Target, flagellar protein FlgN from Thermosipho: MKDLLKNQINLLKSIIESFKLAERALIEKDVQNLTRHISKVEEYSFDFERLEEELNKEINKMGYKSIKEYIEKTNDSEVAYLLATLVENLNELTIVMSNFKNLVDFENKYFEFIKSLFSNSSTTSTYTKKGYGVNQKSLIDKVY

Starting nanobody binder, numbered sequentially along the chain: EVQLVESGGGLVQAGGSLRLSCVASGIDIKSSFMAWYRQPPGNERDWVATIFSDFTKYADSVKGRFTVSRDNAKNTLYLQMNSLEPEDTATYYCWDFDHNIWGQGTLVTVSS

Co-folded model of the target and the binder:
């Protein structure tokens, strides 16, 4: 149980670092490193999910429904500390993922705006696919 | 609907104390994994303290000065902040991990 939690914490730290490196690669327009770091995120995420399944099996085998029930029934302070550390890293991962998504969304919006100044068909296609409407004159009027 | 509402922020002099409250509605926080976070001006959100069951954990920067607690009858999470310093200036957020919901935050300003 404790070793599985420690391994999950280490995987989360690796995912967080890989996202930070991917963010840097995106800013620097380094496509090769961006691809490499995103691939690492995917690999570590699969490993994290596998360890979570193993942890759940171990908890159920001990006769508990969850790790929270285990801690409440046994007062295992070391497992409680490891769980708190895991949750801290999950929250940091959420923040790092949101920052990366915002950067990607900014790049996409800027590119689509420039493209819409020269072509109507791409804007119409995006509008129809998402079921969401923005006309080119309205975008130009809101230009910055 | 699940909602967290923080209160108790304000302006305080260095060395002073404040008690923040986080009132939950639409959920029972008795068995929730709850935390306090803070976001200093111009910086990222930082972890402050965690509570679930009888277990508590604190960031090193606040250990010994801050105390997290829960009143299950009032469905309320508290953060007692003592010996406040200017670097404690931030917007303080309550977080429920079980439901992945944040409050809107309460501003704490510590003047020197």
């Amino acid at each position: 149980m404790k070793d599985l939690l420690k391994n999950q914490i280490n995987l989360l730290k690796s995912i967080i670092e890989s996202f930070k490196l991917a963010e840097r690669a995106l800013i620097e327009k380094d496509v090769q490193n961006l691809t490499r770091h995103i691939s690492k995120v995917e690999e570590y995420s699969f490993d994290f999910e596998r360890l979570e399944e193993e942890l759940n099996k171990e908890i159920n085998k001990m006769g508990y429904k969850s790790i929270k029930e285990y801690i409440e029934k046994t007062n295992d302070s070391e497992v409680a500390y490891l769980l708190a550390t895991l949750v801290e890293n999950l929250n940091e991962l959420t923040i790092v993922m949101s920052n990366f998504k915002n950067l990607v969304d900014f790049e996409n919006k800027y590119f689509e705006f420039i493209k819409s100044l020269f072509s109507n068909s791409s804007t119409t296609s995006t509008y129809t696919k998402k079921g969401y409407g923005v006309n080119q004159k309205s975008l130009i009027d809101k230009v910055y | 609907e699940v909602q967290l509402v923080e209160s108790g922020g304000g302006l305080v002099q260095a060395g002073g104390s404040l008690r923040l409250s986080c009132v939950a509605s639409g959920i029972d926080i008795k068995s929730s994994f709850m935390a306090w976070y803070r976001q200093p001006p111009g910086n990222e959100r930082d972890w402050v303290a965690t509570i679930f069951s009888d277990f508590t954990k604190y960031a090193d920067s606040v250990k010994g000065r801050f105390t997290v607690s829960r009143d299950n009858a009032k469905n309320t999470l508290y953060l007692q902040m003592n010996s406040l310093e200017p670097e404690d200036t931030a917007t303080y957020y309550c977080w429920d991990f079980d439901h992945n919901i944040w409050g809107q935050g309460t501003l704490v300003t510590v003047s020197s």

All structures and binding changes were computed predictions, not laboratory measurements.

## Step 1: Asp98→His

Asp98→His, in the binder's CDR3, sent predicted affinity sharply down. Asp98 had formed a salt bridge with target Lys68, and the variant could not be placed reliably on the target. Histidine is mostly neutral, so losing the charge pair was the likely cause.

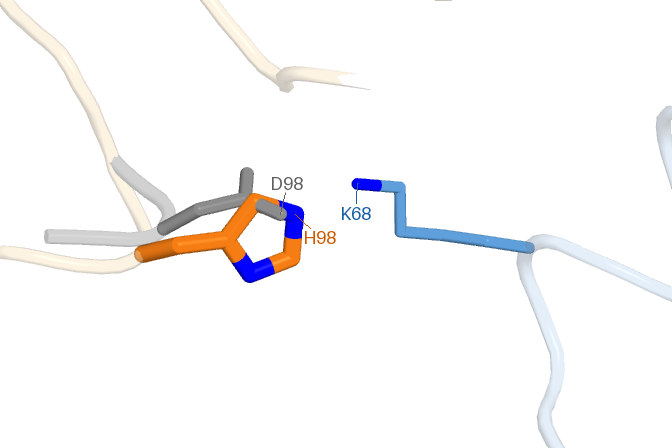
Asp98→His overlaid on the parent's pose near target Lys68, with the old side chain gray, the new one orange and target residues blue. Each close-up shows one of several predicted models, with close polar atoms joined by dashes; a bond that most other predictions lack is treated as absent in the text.

## Step 2: Asp98→Glu

Asp98→Glu kept modelled affinity about the same and was not retained. Glu98 only grazed target Lys68, while binder Phe55 changed partners and binder Phe97 lost target Leu90. Set against histidine, this suggested that negative charge mattered more than an exact salt bridge.

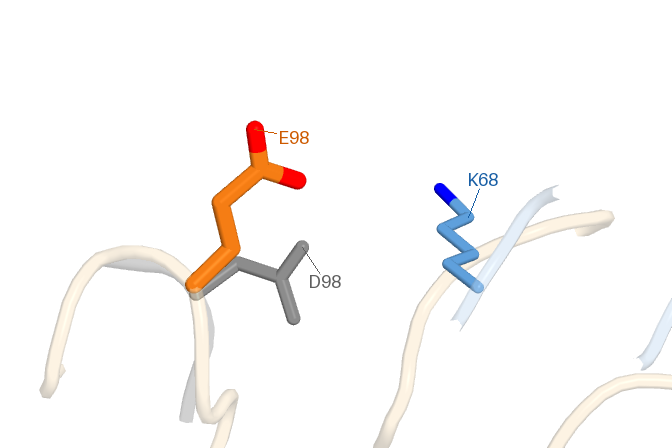
Asp98→Glu beside target Lys68.

## Step 3: Lys57→Thr

Lys57→Thr, in CDR2, was predicted to weaken binding greatly. On the target, Lys57 had rested against Tyr81, hydrogen-bonded to Thr85 and formed a salt bridge with Glu88. The variant gave no dependable pose, probably because short, uncharged threonine could not replace these interactions.

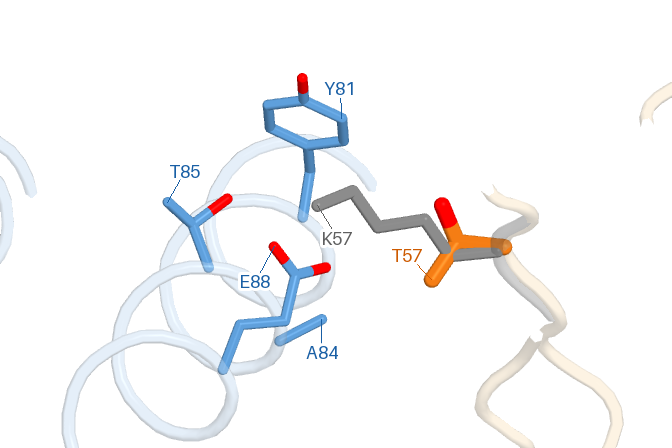
Lys57→Thr overlaid on the parent's pose, with target Tyr81, Thr85 and Glu88.

## Step 4: Phe52→Val

With Phe52→Val, in CDR2, the nanobody was expected to bind more loosely. Phe52 had made a hydrophobic contact with target Ile71. Valine may have been too short to fill that space, although its placement was too uncertain to tell.

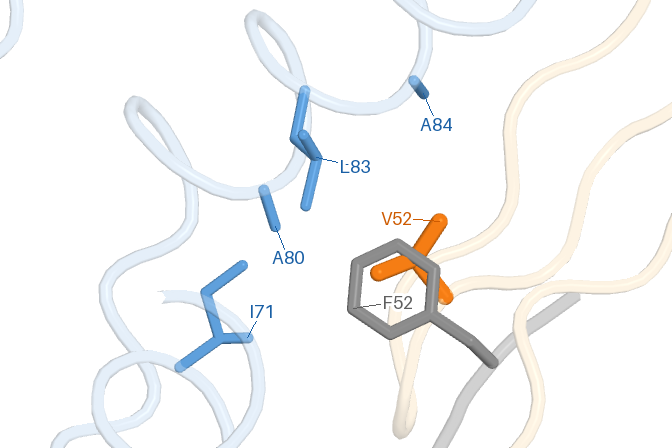
Phe52→Val near target Ile71, Leu83 and Ala84.

## Step 5: Phe55→Glu

The computed outcome of Phe55→Glu, in CDR2, was a large loss of binding. The ring had lain against target Ala80, Tyr81 and Ala84, a largely nonpolar patch that probably suited a carboxylate poorly. No reliable complex emerged.

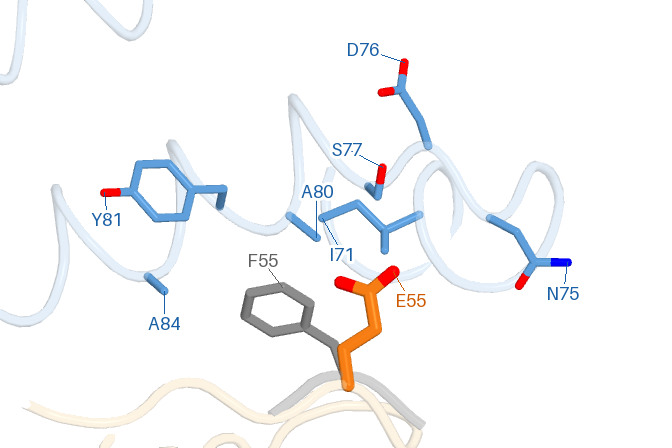
Phe55→Glu overlaid on the parent's pose, with target Ala80, Tyr81 and Ala84.

## Step 6: Phe55→Ser

Predicted affinity fell steeply with Phe55→Ser, and the pose was again uncertain. Serine added no charge, so removing the ring from target Ala80, Tyr81 and Ala84 appeared costly in itself.

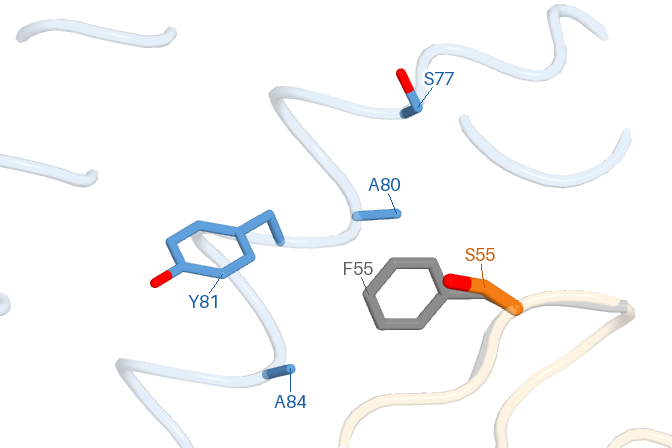
Phe55→Ser overlaid on the parent's pose, with target Ser77, Ala80, Tyr81 and Ala84.

## Step 7: Phe33→Ile

Phe33→Ile, in CDR1, raised modelled affinity substantially and entered the parent sequence. Phe33 had contacted target Leu83 and Ala84, whereas Ile33 contacted Leu83 and Val87. The branched aliphatic chain may have fitted these helical residues better than a flat ring, even though binder Phe55 also lost target Ala84.

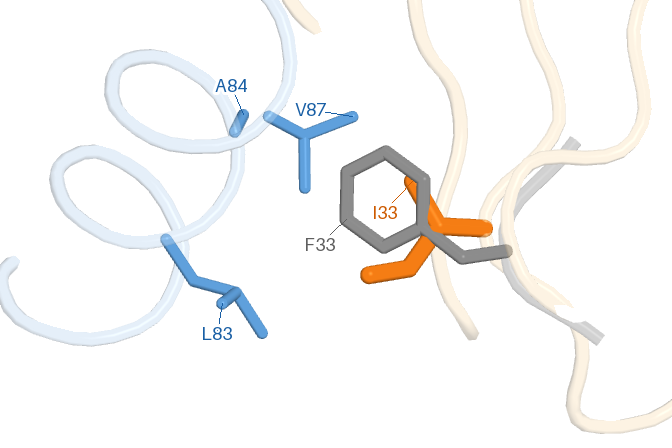
Phe33→Ile with target Leu83, Ala84 and Val87.

## Step 8: Phe55→Tyr

Phe55→Tyr was predicted to weaken binding markedly. In the new parent sequence, Phe55 touched target Ser77 and Ala80, and Tyr55 kept only Ala80. The added hydroxyl may have been hard to accommodate, but this small contact change did not fully explain the loss.

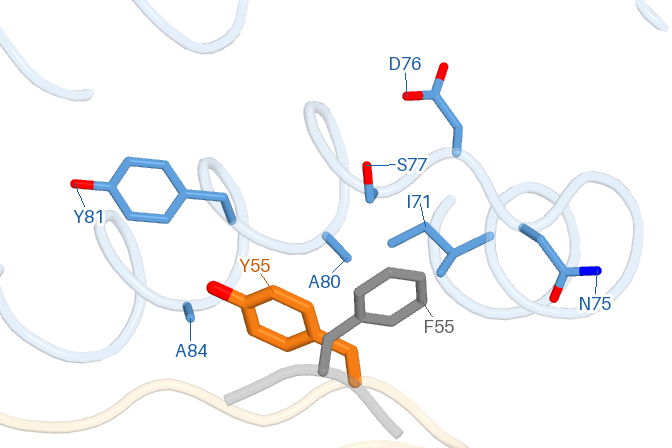
Phe55→Tyr with target Ser77, Ala80 and their neighbors.

## Step 9: Trp95→His

With Trp95→His, in CDR3, the nanobody was expected to bind much like the parent sequence, which stayed unchanged. Tryptophan's packing against target Val87 and Asn91 gave way to a hydrogen bond with Asn91. The polar interaction apparently offset the lost surface.

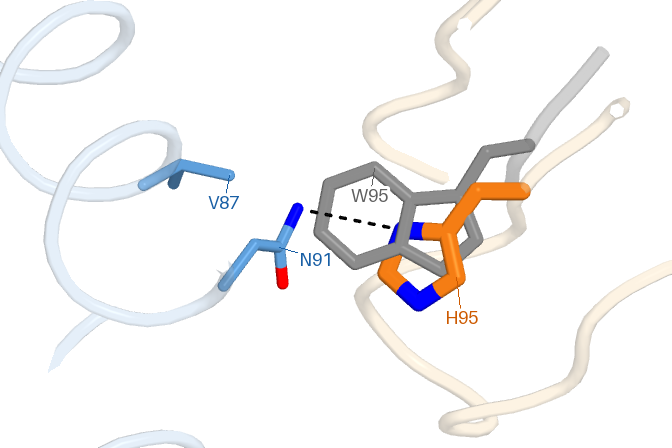
Trp95→His with target Val87 and Asn91.

## Step 10: Phe52→Tyr

Phe52→Tyr produced a large loss of predicted binding. Phe52 had by now sat against target Lys68, Ile71 and Glu72, and the variant had no trustworthy pose. The hydroxyl may have crowded the site or been buried without a partner.

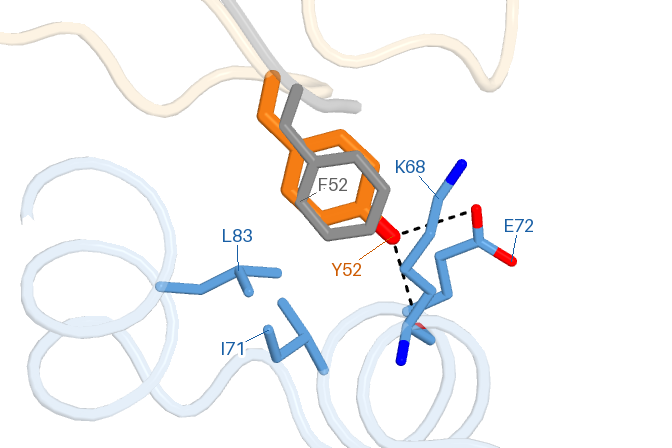
Phe52→Tyr with target Lys68, Ile71, Glu72 and Leu83.

## Step 11: Trp95→Gln

Predicted affinity went up with Trp95→Gln, which was carried forward. Gln95 exchanged the indole's contacts with target Val87 and Asn91 for a hydrogen bond to Asn91. Histidine had made the same exchange without a gain, so the bond alone was not the explanation. The flexible amide may have offered better geometry.

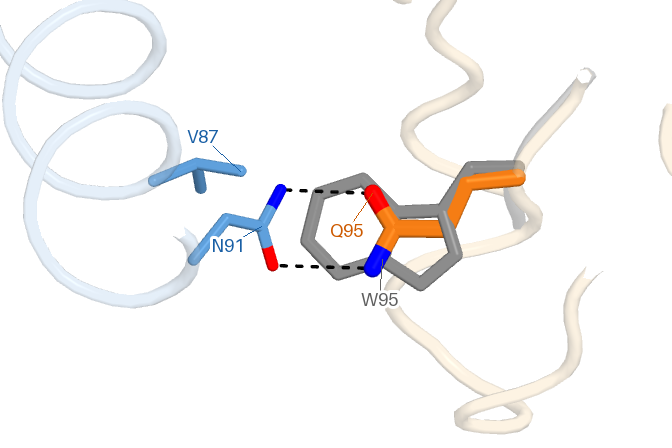
Trp95→Gln with target Val87 and Asn91.

## Step 12: Phe55→Arg

Phe55→Arg lowered modelled affinity severely. Phe55 had spanned target Ile71, Asn75, Asp76, Ser77 and Ala80 in the updated parent sequence. Arg55 still lay against Ile71 and Asn75 and hydrogen-bonded to Asn75 and Ser77, but lost Asp76 and Ala80. The new polar bonds seemed a poor substitute for the phenyl ring.

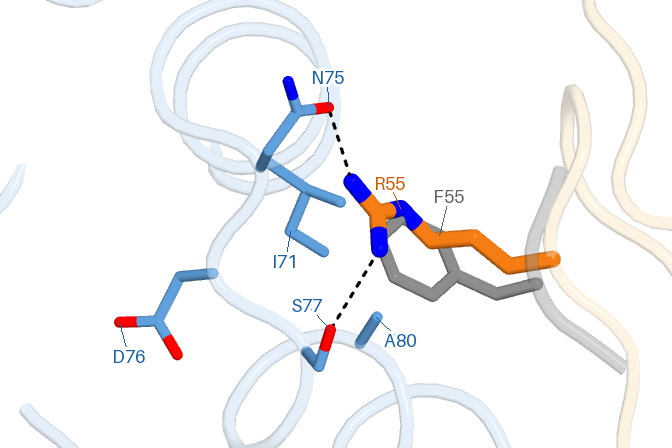
Phe55→Arg with target Ile71, Asn75, Asp76, Ser77 and Ala80.

## Step 13: Phe52→Ile

Phe52→Ile was predicted to strengthen binding and joined the parent sequence. Ile52 kept target Ile71 and Leu83 but traded charged Lys68 and Glu72 for Ala84. This nonpolar setting plausibly suited isoleucine, which reaches further than valine and lacks tyrosine's hydroxyl.

Nearby shifts may also have contributed. Binder Ile33 gained target Lys68, binder Thr50 gained target Ala84, and binder Phe55 moved from target Ile71 and Asn75 to Tyr81.

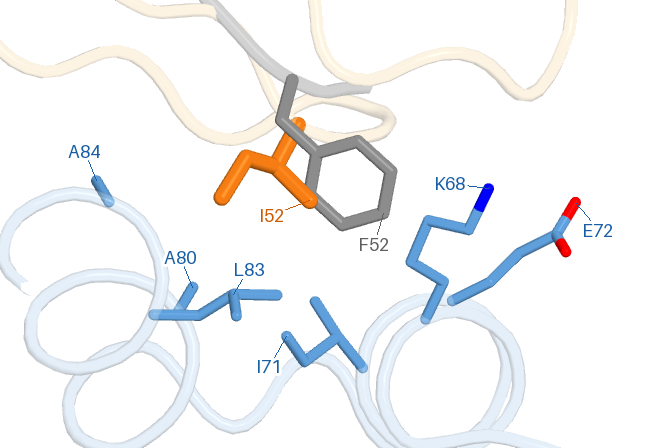
Phe52→Ile with target Lys68, Ile71, Glu72, Leu83 and Ala84.

## Step 14: Lys57→Tyr

With Lys57→Tyr, the nanobody was expected to bind less tightly. On the target, Tyr57 kept Tyr81 and Ala84, added Ala80 and hydrogen-bonded to the Tyr81 backbone, but lost the Thr85 hydrogen bond and Glu88 salt bridge. Contacts of binder Thr50, Ile52 and Phe55 also changed. As with threonine, the result pointed to the value of lysine's charged tip.

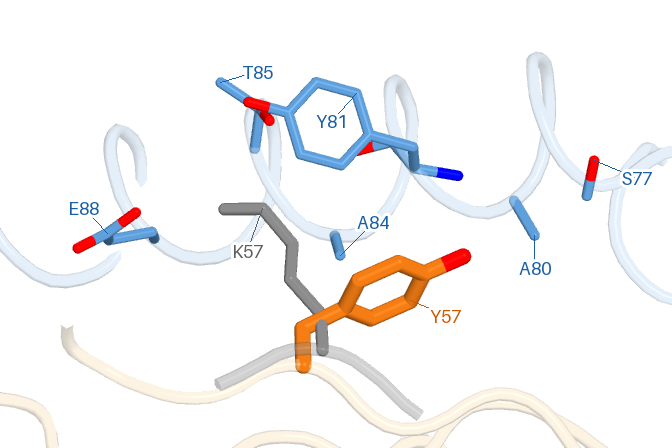
Lys57→Tyr with target Ala80, Tyr81, Ala84, Thr85 and Glu88.

## Step 15: Ser53→Asp

Ser53→Asp, in CDR2, brought no real change in computed binding and was not kept. Serine had scarcely reached target Glu72, whereas aspartate lay against it, bringing like charges together. The added contact may have balanced the repulsion, or solvent may have screened it.

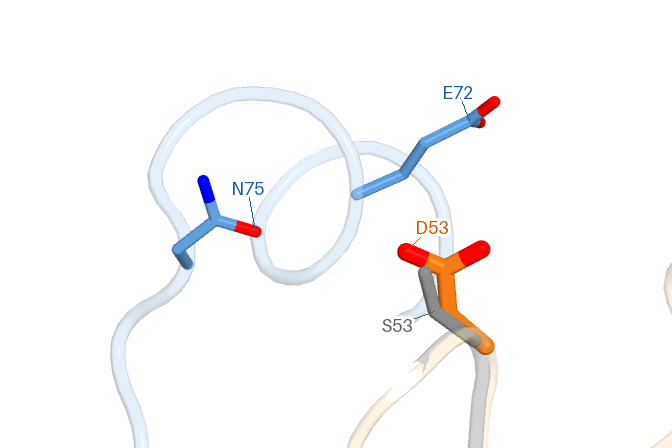
Ser53→Asp with target Glu72 and Asn75.

## Step 16: Ile33→Asp

Predicted affinity dropped sharply with Ile33→Asp. Ile33 had nestled against target Lys68, Leu83 and Val87. Asp33 formed a salt bridge with Lys68 but gave up the hydrophobic contacts, and binder Ile52 lost target Ile71. Nonpolar packing appeared to be worth more here than a charge pair.

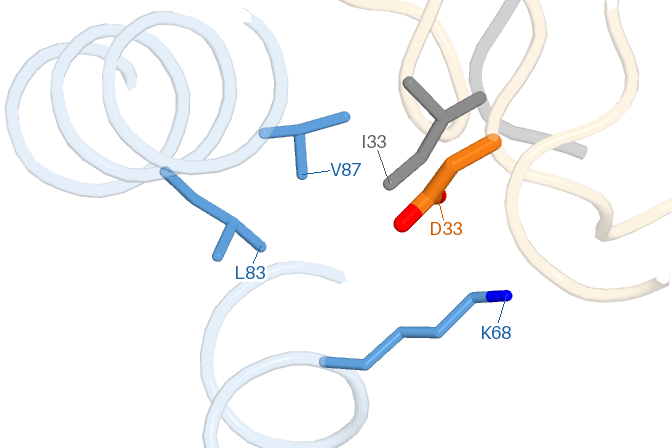
Ile33→Asp with target Lys68, Leu83 and Val87.

## Step 17: Ser53→Met

Ser53→Met left modelled affinity essentially unchanged and was not adopted. Where serine had only brushed target Glu72, methionine reached Lys68, Ile71 and Glu72. Binder Ile52 lost target Ile71, however, so packing may have been redistributed with no net benefit.

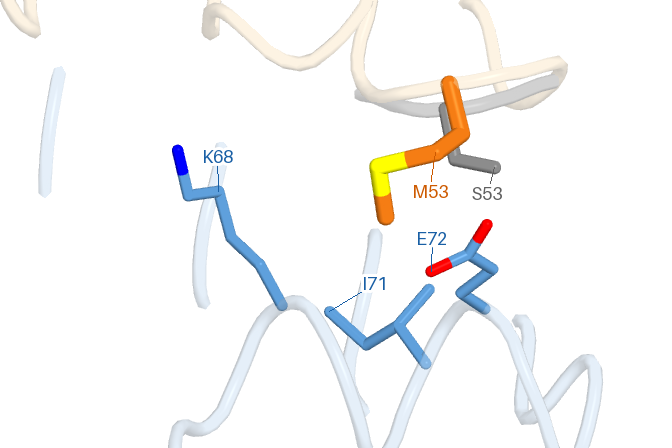
Ser53→Met with target Lys68, Ile71 and Glu72.

## Final design

The best design carried Phe33→Ile + Phe52→Ile + Trp95→Gln. It was predicted to bind far better than the starting nanobody, and its interface was modelled with confidence.

Final sequence: EVQLVESGGGLVQAGGSLRLSCVASGIDIKSSIMAWYRQPPGNERDWVATIISDFTKYADSVKGRFTVSRDNAKNTLYLQMNSLEPEDTATYYCQDFDHNIWGQGTLVTVSS

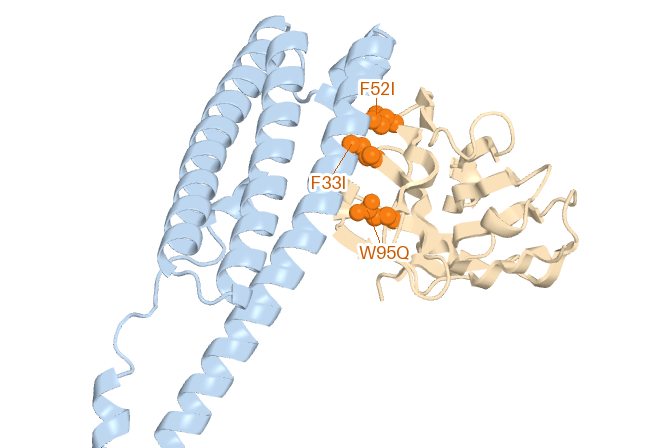
The final complex, with the target pale blue, the binder pale orange and the side chains that differ from the start as orange spheres.

## What the predictions favored

Against this mostly helical face of FlgN, the predictions favored a closely fitted hydrophobic center. Isoleucine did best at binder position 33, against target Leu83 and Val87, and at position 52, against target Ile71, Leu83 and Ala84. Binder position 55 preferred phenylalanine, beside target Ser77, Ala80 and Tyr81, to every replacement tried.

Around that center, they favored an acidic side chain at binder position 98 near target Lys68, lysine at 57 for target Thr85 and Glu88, and glutamine at 95 for target Asn91. Binder position 53 tolerated both edits without benefit. Binder Ser31, Tyr37, Trp47, Thr50 and Phe97 also contacted the target but were not varied.

The binder changes to avoid, according to the predictions, were charged or hydroxyl-bearing residues at 55, valine or tyrosine at 52, aspartate at 33, and removal of the charge at 57 or 98. New hydrogen bonds or salt bridges did not make up for lost hydrophobic packing at 33 or 55.